# Side chains at the interface of a nanobody and an Hpt domain

The target is an Hpt domain-containing protein from Pseudomonas: MLAQISPAVFDIDHVQRLVGNDKTGLHALLRELRTSNFHDLQLLRRQDQDVEALGELAHRIKGAAQIVRAQEVVYRCERLERRCNDKTLAPVDLKMDVEALLQAMLHLDRQLASHALCSNHTE

The starting nanobody, numbered sequentially along its chain, is: QLQLVESGGGLVQAGGSMRLSCAASGSVADYIMGWHRQAPGKQRELVAAILDGRTLYDDSVKGRFTISRDNTKNTVYLQMNSLKVEDTAVYYCAREDGGSESGAYWGQGTQVTVSS

The two are predicted to dock like this:
Amino acid sequence: MLAQISPAVFDIDHVQRLVGNDKTGLHALLRELRTSNFHDLQLLRRQDQDVEALGELAHRIKGAAQIVRAQEVVYRCERLERRCNDKTLAPVDLKMDVEALLQAMLHLDRQLASHALCSNHTE
Amino acid sequence: QLQLVESGGGLVQAGGSMRLSCAASGSVADYIMGWHRQAPGKQRELVAAILDGRTLYDDSVKGRFTISRDNTKNTVYLQMNSLKVEDTAVYYCAREDGGSESGAYWGQGTQVTVSS
């Protein structure tokens, strides 16, 4: 209990409450979020998005992250959204915000995977 | 630390085919795996990614390249068909891992050169 000095990456107890005591439902929700994040991560990596599209993407990512209370991802999305609305910012400033969001999403993905008993099959 | 080793690159004529392999010293099964490339004087760009059977491709390679993996061999592949001179680049394998300091582990790269 006392070993943790940082906030959790997401709120597993909240997610459990959303699905009740349904362990299968918990794993399905976590897998669906991983799939959504996978697609959004690749979209964030594209260099040809305009500022408006990037803001819309940040808004979508924020919505998904709020379901699981992934506070760092939510914060990075909110910051990116605000900066996308500010026409005075240089493109380099947006690059740093995108990178920070990417890192938060990758960290979230590892935590989702560790809580989802994802059975991996030869594909 | 996780090691990723790419192989299979080399010289090929335009229109030809080549298969790249990425051998990992650990699991690839529950991770986002990707192939990236960096042409001379350009930034590294995503080519293809795979998670749990789902794949995504850059528009420039759709229909020509296929990413796949073999979880029992901890290996990821990139099958490249109908190669173009524009595909010439160093190709890198990556395992995206938000638990690492960099967010990913990268291989050293393998050169692919497409001649006309």

All structures and binding outcomes here are computed predictions, not measurements.

## CDR2 and the helix around target Phe38

The first mutant carries Leu56→Asp/Asp58→Glu in the nanobody's CDR2 loop. The starting design cannot be placed confidently on the target, so what the old residues touch is unknown. The pair is expected to help, and this mutant becomes the parent sequence, the one that further replacements build on. Asp56 rests against target Phe38 and Gln42, while Glu58 grazes target Arg46. Extra negative charge may suit this arginine-rich helix, though neither replacement can be credited alone.

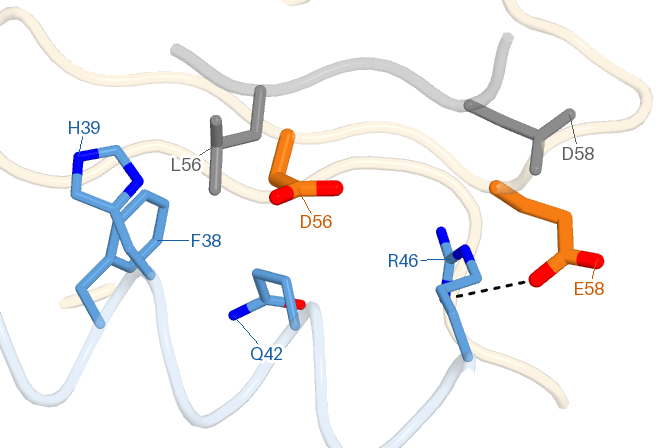
Leu56→Asp/Asp58→Glu, with old side chains in gray, new ones in orange, and target Phe38, His39, Gln42 and Arg46 in blue. These views use one predicted model apiece and draw its polar contacts as dashes; some don't hold up in repeat predictions, and the text doesn't count them.

Ile32→Val/Arg54→Lys alters two residues that lie against target Phe38: Ile32 in CDR1, and Arg54 in CDR2, which also meets target Thr35 and His39. The combination is expected to hurt. No reliable pose emerges, perhaps because the smaller side chains cover less of the aromatic ring.

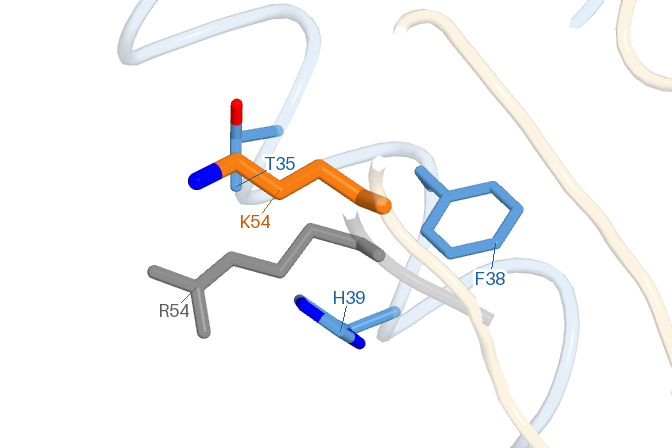
Arg54→Lys beside target Thr35, Phe38 and His39.

Next is Leu51→Val/Gly98→Gln. Leu51 in CDR2 presses on target Arg34 and Phe38, and Gly98 in CDR3 brushes target Arg110. This mutant is expected to hurt badly, and its placement is uncertain. Valine's shorter reach or glutamine's added bulk could be responsible.

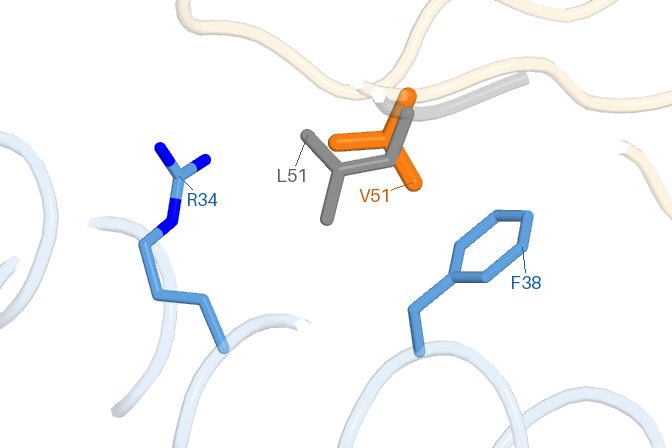
Leu51→Val overlaid on the parent pose, with target Arg34 and Phe38.

Leu51→His changes only the leucine that meets target Arg34 and Phe38. It is expected to hurt a great deal, leaving no dependable pose. A flat, polar ring is probably a poor substitute for leucine's pliable hydrocarbon surface here.

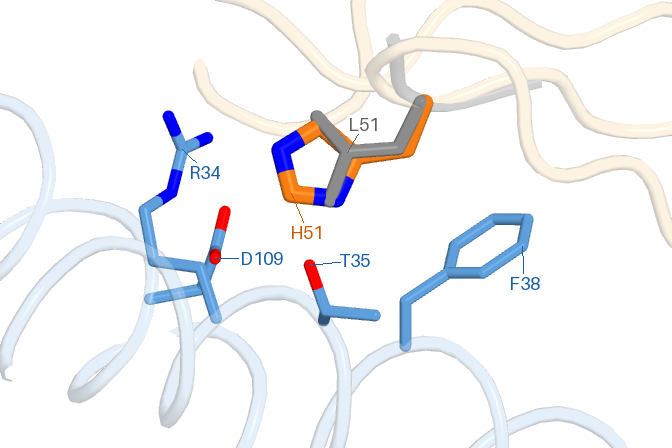
Leu51→His on the parent pose, among target Arg34, Thr35, Phe38 and Asp109.

## CDR3 near target Arg110

Gly103→Trp puts the largest side chain at a CDR3 position that only skims target Arg110. The replacement is expected to hurt. With no trustworthy pose, contacts cannot say why, but the loop may need glycine's small size or backbone freedom.

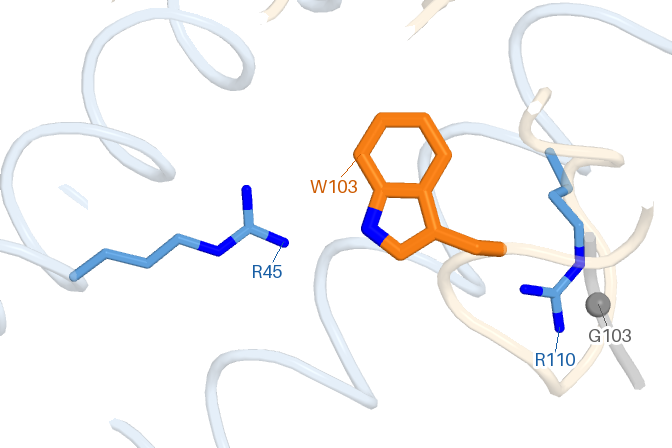
Gly103→Trp overlaid on the parent pose, near target Arg45 and Arg110.

In Gly98→Gln/Gly103→Thr, both glycines that lightly touch target Arg110 acquire side chains. Together they are expected to hurt severely. The complex is no longer well defined, possibly because the added atoms crowd or reshape CDR3.

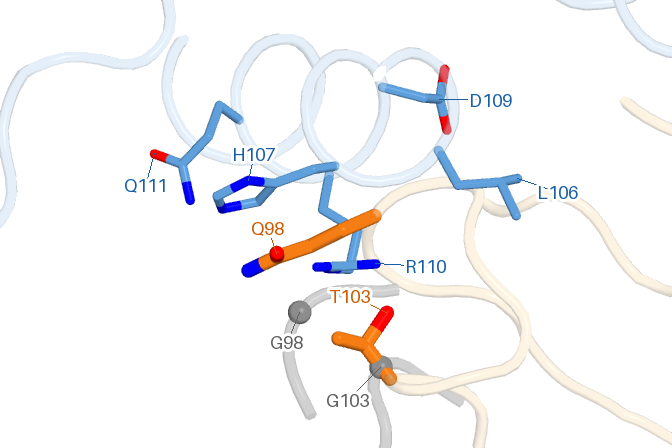
Gly98→Gln/Gly103→Thr on the parent pose, with target Leu106, His107 and Arg110.

## Across the target helix from Arg34 to Arg46

Ala49→Ile/Glu58→Gln returns to CDR2, where Ala49 nestles against target Phe38 and Gln42 and Glu58 just reaches target Arg46. The expectation is that this hurts greatly. No clear pose remains. Isoleucine may overfill a space suited to a methyl group, although the lost charge could also matter.

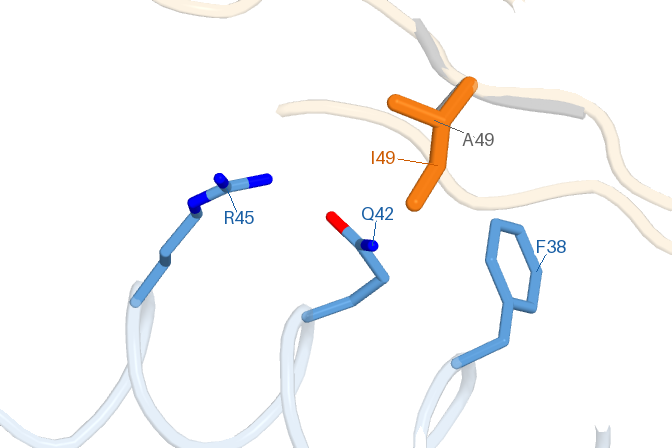
Ala49→Ile overlaid on the parent pose, with target Phe38, Gln42 and Arg45.

Leu51→Arg/Arg54→Ser replaces the leucine on target Arg34 and Phe38 and the arginine on target Thr35, Phe38 and His39. This pair is expected to hurt substantially, and the nanobody has no convincing placement. Two neighbors of the phenyl ring change at once, and a positive charge near target Arg34 may add to the cost.

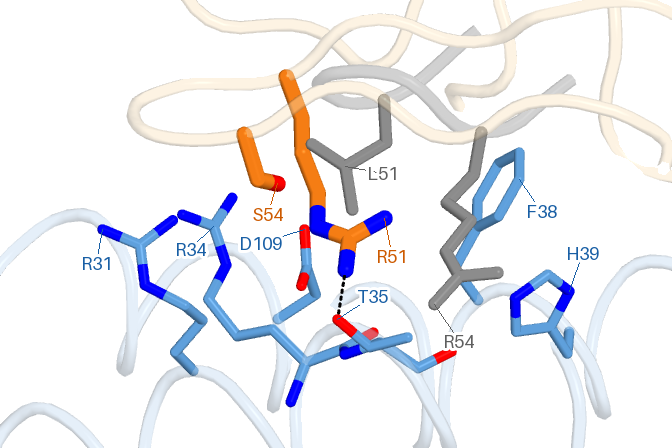
Leu51→Arg/Arg54→Ser with target Arg34, Thr35, Phe38, His39 and Asp109.

Tyr31→Met/Glu96→Met involves two marginal contacts: Tyr31 in CDR1 with target Arg34, and Glu96 in CDR3 with target Arg45 and Leu106. The methionines are expected to hurt badly, leaving the pose unresolved. Such faint contacts do not explain so large an effect; lost charge attraction or altered loop shape might.

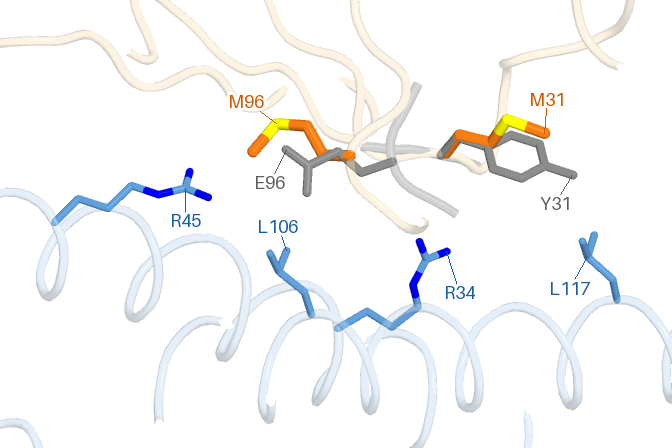
Tyr31→Met/Glu96→Met on the parent pose, with target Arg34, Arg45, Leu106 and Leu117.

Glu58→Asp/Ala104→Glu shortens the acid at the edge of target Arg46 and adds one at a CDR3 position with no consistent target contact. It is expected to make little difference, so the parent sequence stays. Asp58 still grazes target Arg46, and Glu104 forms a salt bridge with target Arg45. That bridge may only repay the cost of drawing both charges away from water.

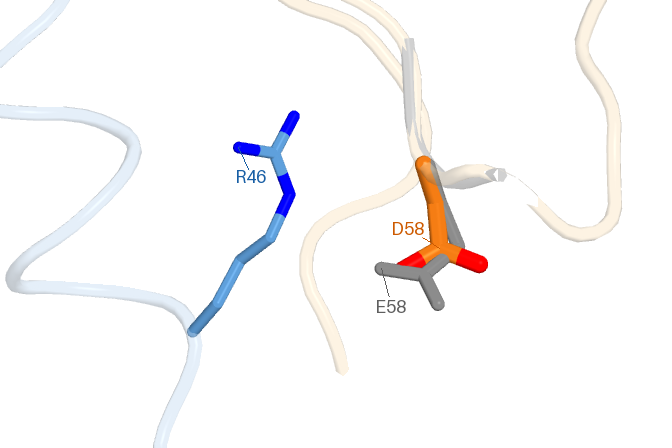
Glu58→Asp near target Arg46, with the parent nanobody laid onto the mutant's pose.

Arg54→Glu/Asp97→Ser reverses the charge lying against target Thr35, Phe38 and His39, and removes a CDR3 acid that skims target Arg110. The mutant is expected to help greatly and becomes the parent sequence. Glu54 keeps the contacts with target Thr35 and Phe38 and hydrogen-bonds to target His39. Ser97 lightly touches target Leu106, and binder Asp30 gains a backbone hydrogen bond to target Arg110. An acid plausibly suits this basic helix better than arginine does, but Ser97 may also let the loops settle differently.

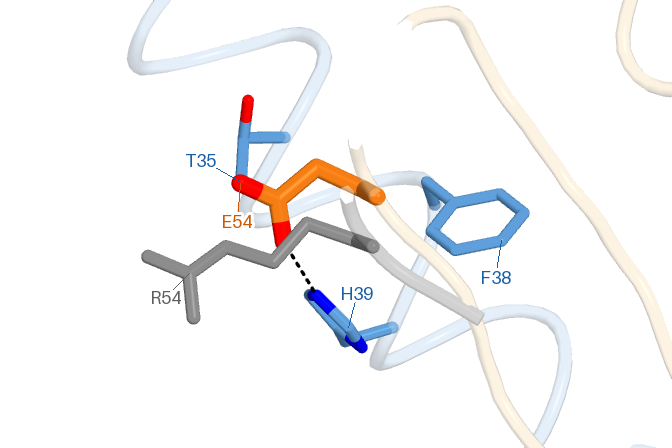
Arg54→Glu beside target Thr35, Phe38 and His39.

## The nanobody's acids and the target's arginines

Asp30→Trp changes a CDR1 residue that forms a salt bridge with target Arg34, makes backbone hydrogen bonds to target Arg34 and Arg110, and leans on target Leu117. Tryptophan is expected to hurt. On the target, it keeps the Arg34 backbone bond and the Leu117 contact and also reaches Glu123. But the salt bridge and the bond to target Arg110 disappear, as does binder Tyr31's packing on that arginine. The added surface apparently cannot make up for these losses.

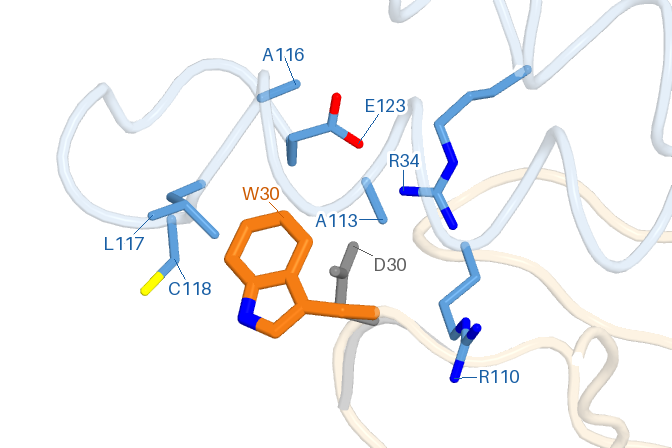
Asp30→Trp among target Arg34, Arg110, Leu117 and Glu123.

With Asp52→Val, a hydrophobic side chain replaces the CDR2 acid that pairs with target Arg31. This is expected to hurt sharply, and no firm pose is found. Loss of the salt bridge is a likely cause, though branched valine could also strain the loop's turn.

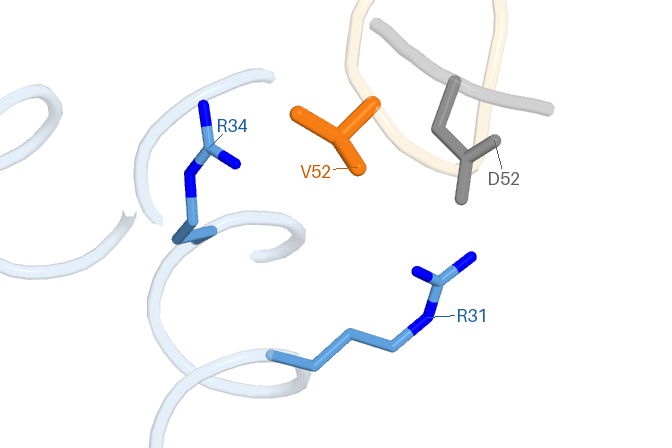
Asp52→Val overlaid on the parent pose, with target Arg31 and Arg34.

Glu96→Phe alters a CDR3 residue that, in the current parent sequence, forms a salt bridge with target Arg45 and rests on target Leu106. It is expected to hurt a great deal. Phenylalanine lies against both target residues but cannot form the bridge, which suggests that this position needs charge as well as contact.

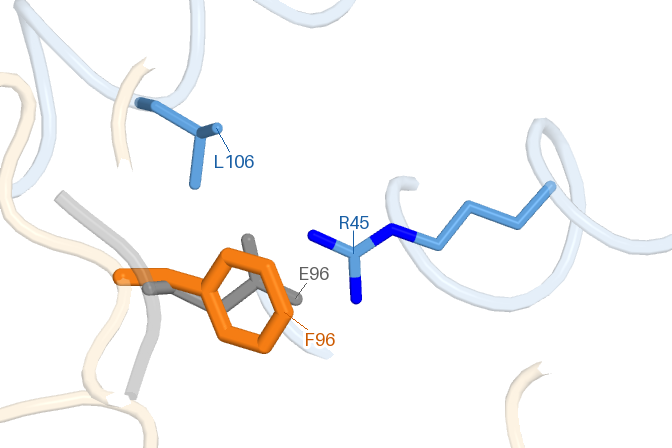
Glu96→Phe next to target Arg45 and Leu106.

## Around target Phe38 and Leu106

Ile32→Lys places a charge where CDR1 meets target Phe38. The replacement is expected to hurt severely, and the binding arrangement becomes uncertain. Lysine probably pays heavily to shed water at a site that suits a nonpolar side chain.

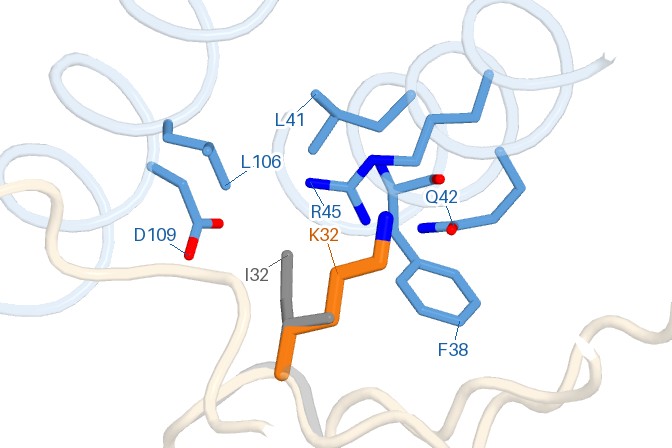
Ile32→Lys on the parent pose, with target Phe38, Leu41, Arg45 and Leu106.

Leu51→Asp/Asp52→Asn shifts a negative charge one place along CDR2, from the partner of target Arg31 to the position covering target Arg34 and Phe38. The shift is expected to hurt badly. There is no reliable pose, but giving up both a hydrophobic contact and a salt bridge is a plausible reason. Net charge is unchanged, so where the acid sits seems to matter.

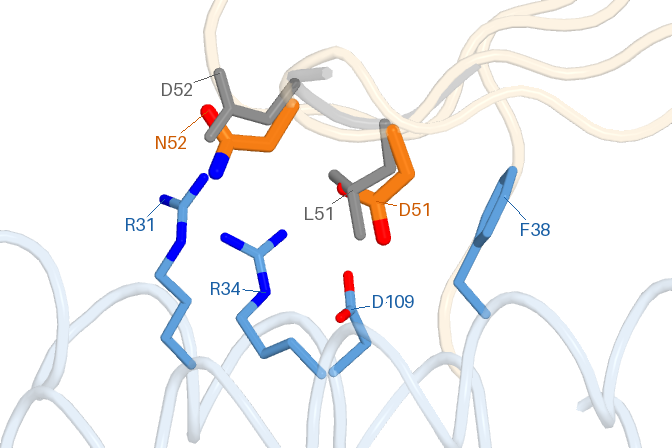
Leu51→Asp/Asp52→Asn on the parent pose, with target Arg31, Arg34, Phe38 and Asp109.

Asp30→Gly/Leu51→Arg removes the acid that engages target Arg34, Arg110 and Leu117, along with the leucine on target Arg34 and Phe38. This mutant is expected to hurt. Gly30 makes no lasting contact. Arg51 keeps leucine's packing partners, hydrogen-bonds to the backbone of target Arg34 and forms a salt bridge with target Asp109, but sits close to that arginine's positive charge. Elsewhere, binder Leu46 meets target Arg45, binder Glu54 moves its hydrogen bond from target His39 to Thr35, and binder Asp56 bonds to the histidine instead. Repulsion and the loss of binder Asp30 may outweigh these gains.

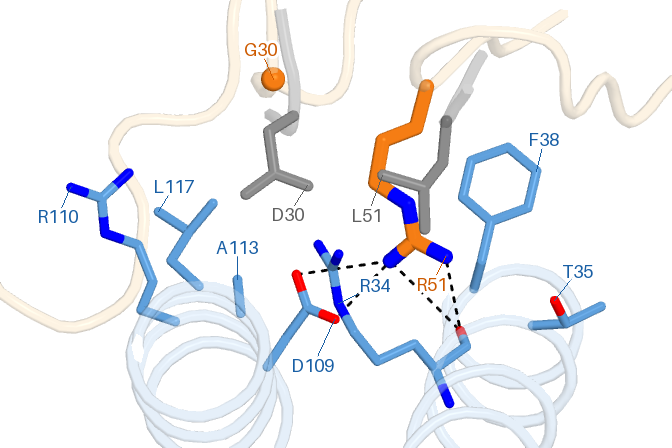
Asp30→Gly/Leu51→Arg with target Arg34, Phe38, Asp109, Arg110 and Leu117.

Gly98→Ser adds a small polar side chain where CDR3 brushes target Leu106, His107 and Arg110. It is expected to help and joins the parent sequence. Ser98 settles against target Leu106 and His107, binder Glu96 gains packing against target Arg45, and binder Gly99 and Ser100 make backbone hydrogen bonds to target Gln103. Serine seems to fill a small gap and seat the loop, where the glutamine in earlier double mutants may be too large.

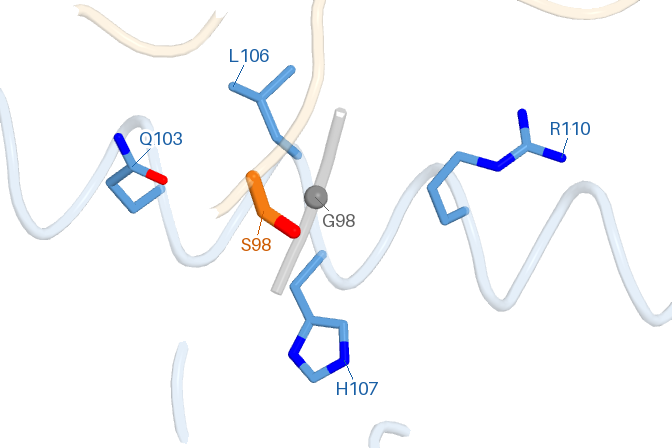
Gly98→Ser beside target Gln103, Leu106, His107 and Arg110.

## The whole interface

The best design of the series carries Arg54→Glu/Leu56→Asp/Asp58→Glu/Asp97→Ser/Gly98→Ser. Together these replacements are expected to help greatly relative to the start, and the interface is predicted with confidence.

Its sequence is: QLQLVESGGGLVQAGGSMRLSCAASGSVADYIMGWHRQAPGKQRELVAAILDGETDYEDSVKGRFTISRDNTKNTVYLQMNSLKVEDTAVYYCARESSGSESGAYWGQGTQVTVSS

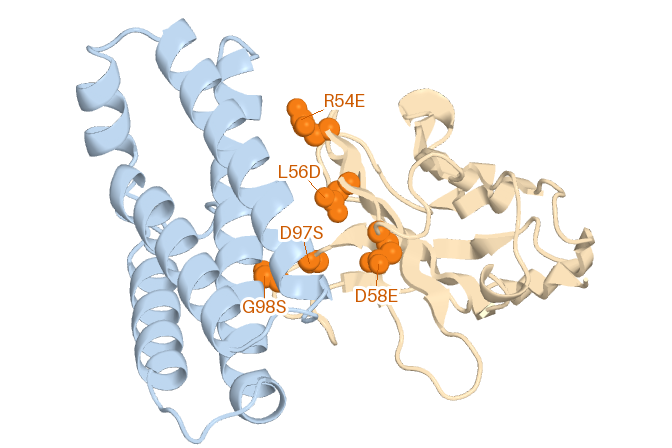
The final complex, with the target in pale blue, the nanobody in pale orange and side chains that differ from the start as orange spheres.

The predictions favor a binder that surrounds target Phe38 with closely fitting nonpolar side chains, here Ile32, Ala49 and Leu51. Binder Leu46, from the framework, extends the contact along target Gln42, Arg45 and Arg46.

Around that center they favor well-placed acids. Binder Asp30, Asp52, Asp56 and Glu96 pair with target Arg34, Arg31, Arg46 and Arg45 respectively, and binder Glu54 hydrogen-bonds to target His39. Single replacements support the acids at binder positions 30, 52 and 96, while the case for 54 and 56 rests on double mutants. In CDR3, small residues are preferred: Ser98 fits against target Leu106 and His107, Gly99 and Ser100 make backbone bonds to target Gln103, and Ser102 and Gly103 do so to target Arg45.

On the binder, the predictions argue against polar or charged residues at 32 and 51, against trading the acids at 30, 52 and 96 for hydrophobic surface, and against bulk at 103 and probably at 49 and 98. An extra salt bridge is no assurance of better predicted binding, especially when existing contacts are given up along the way.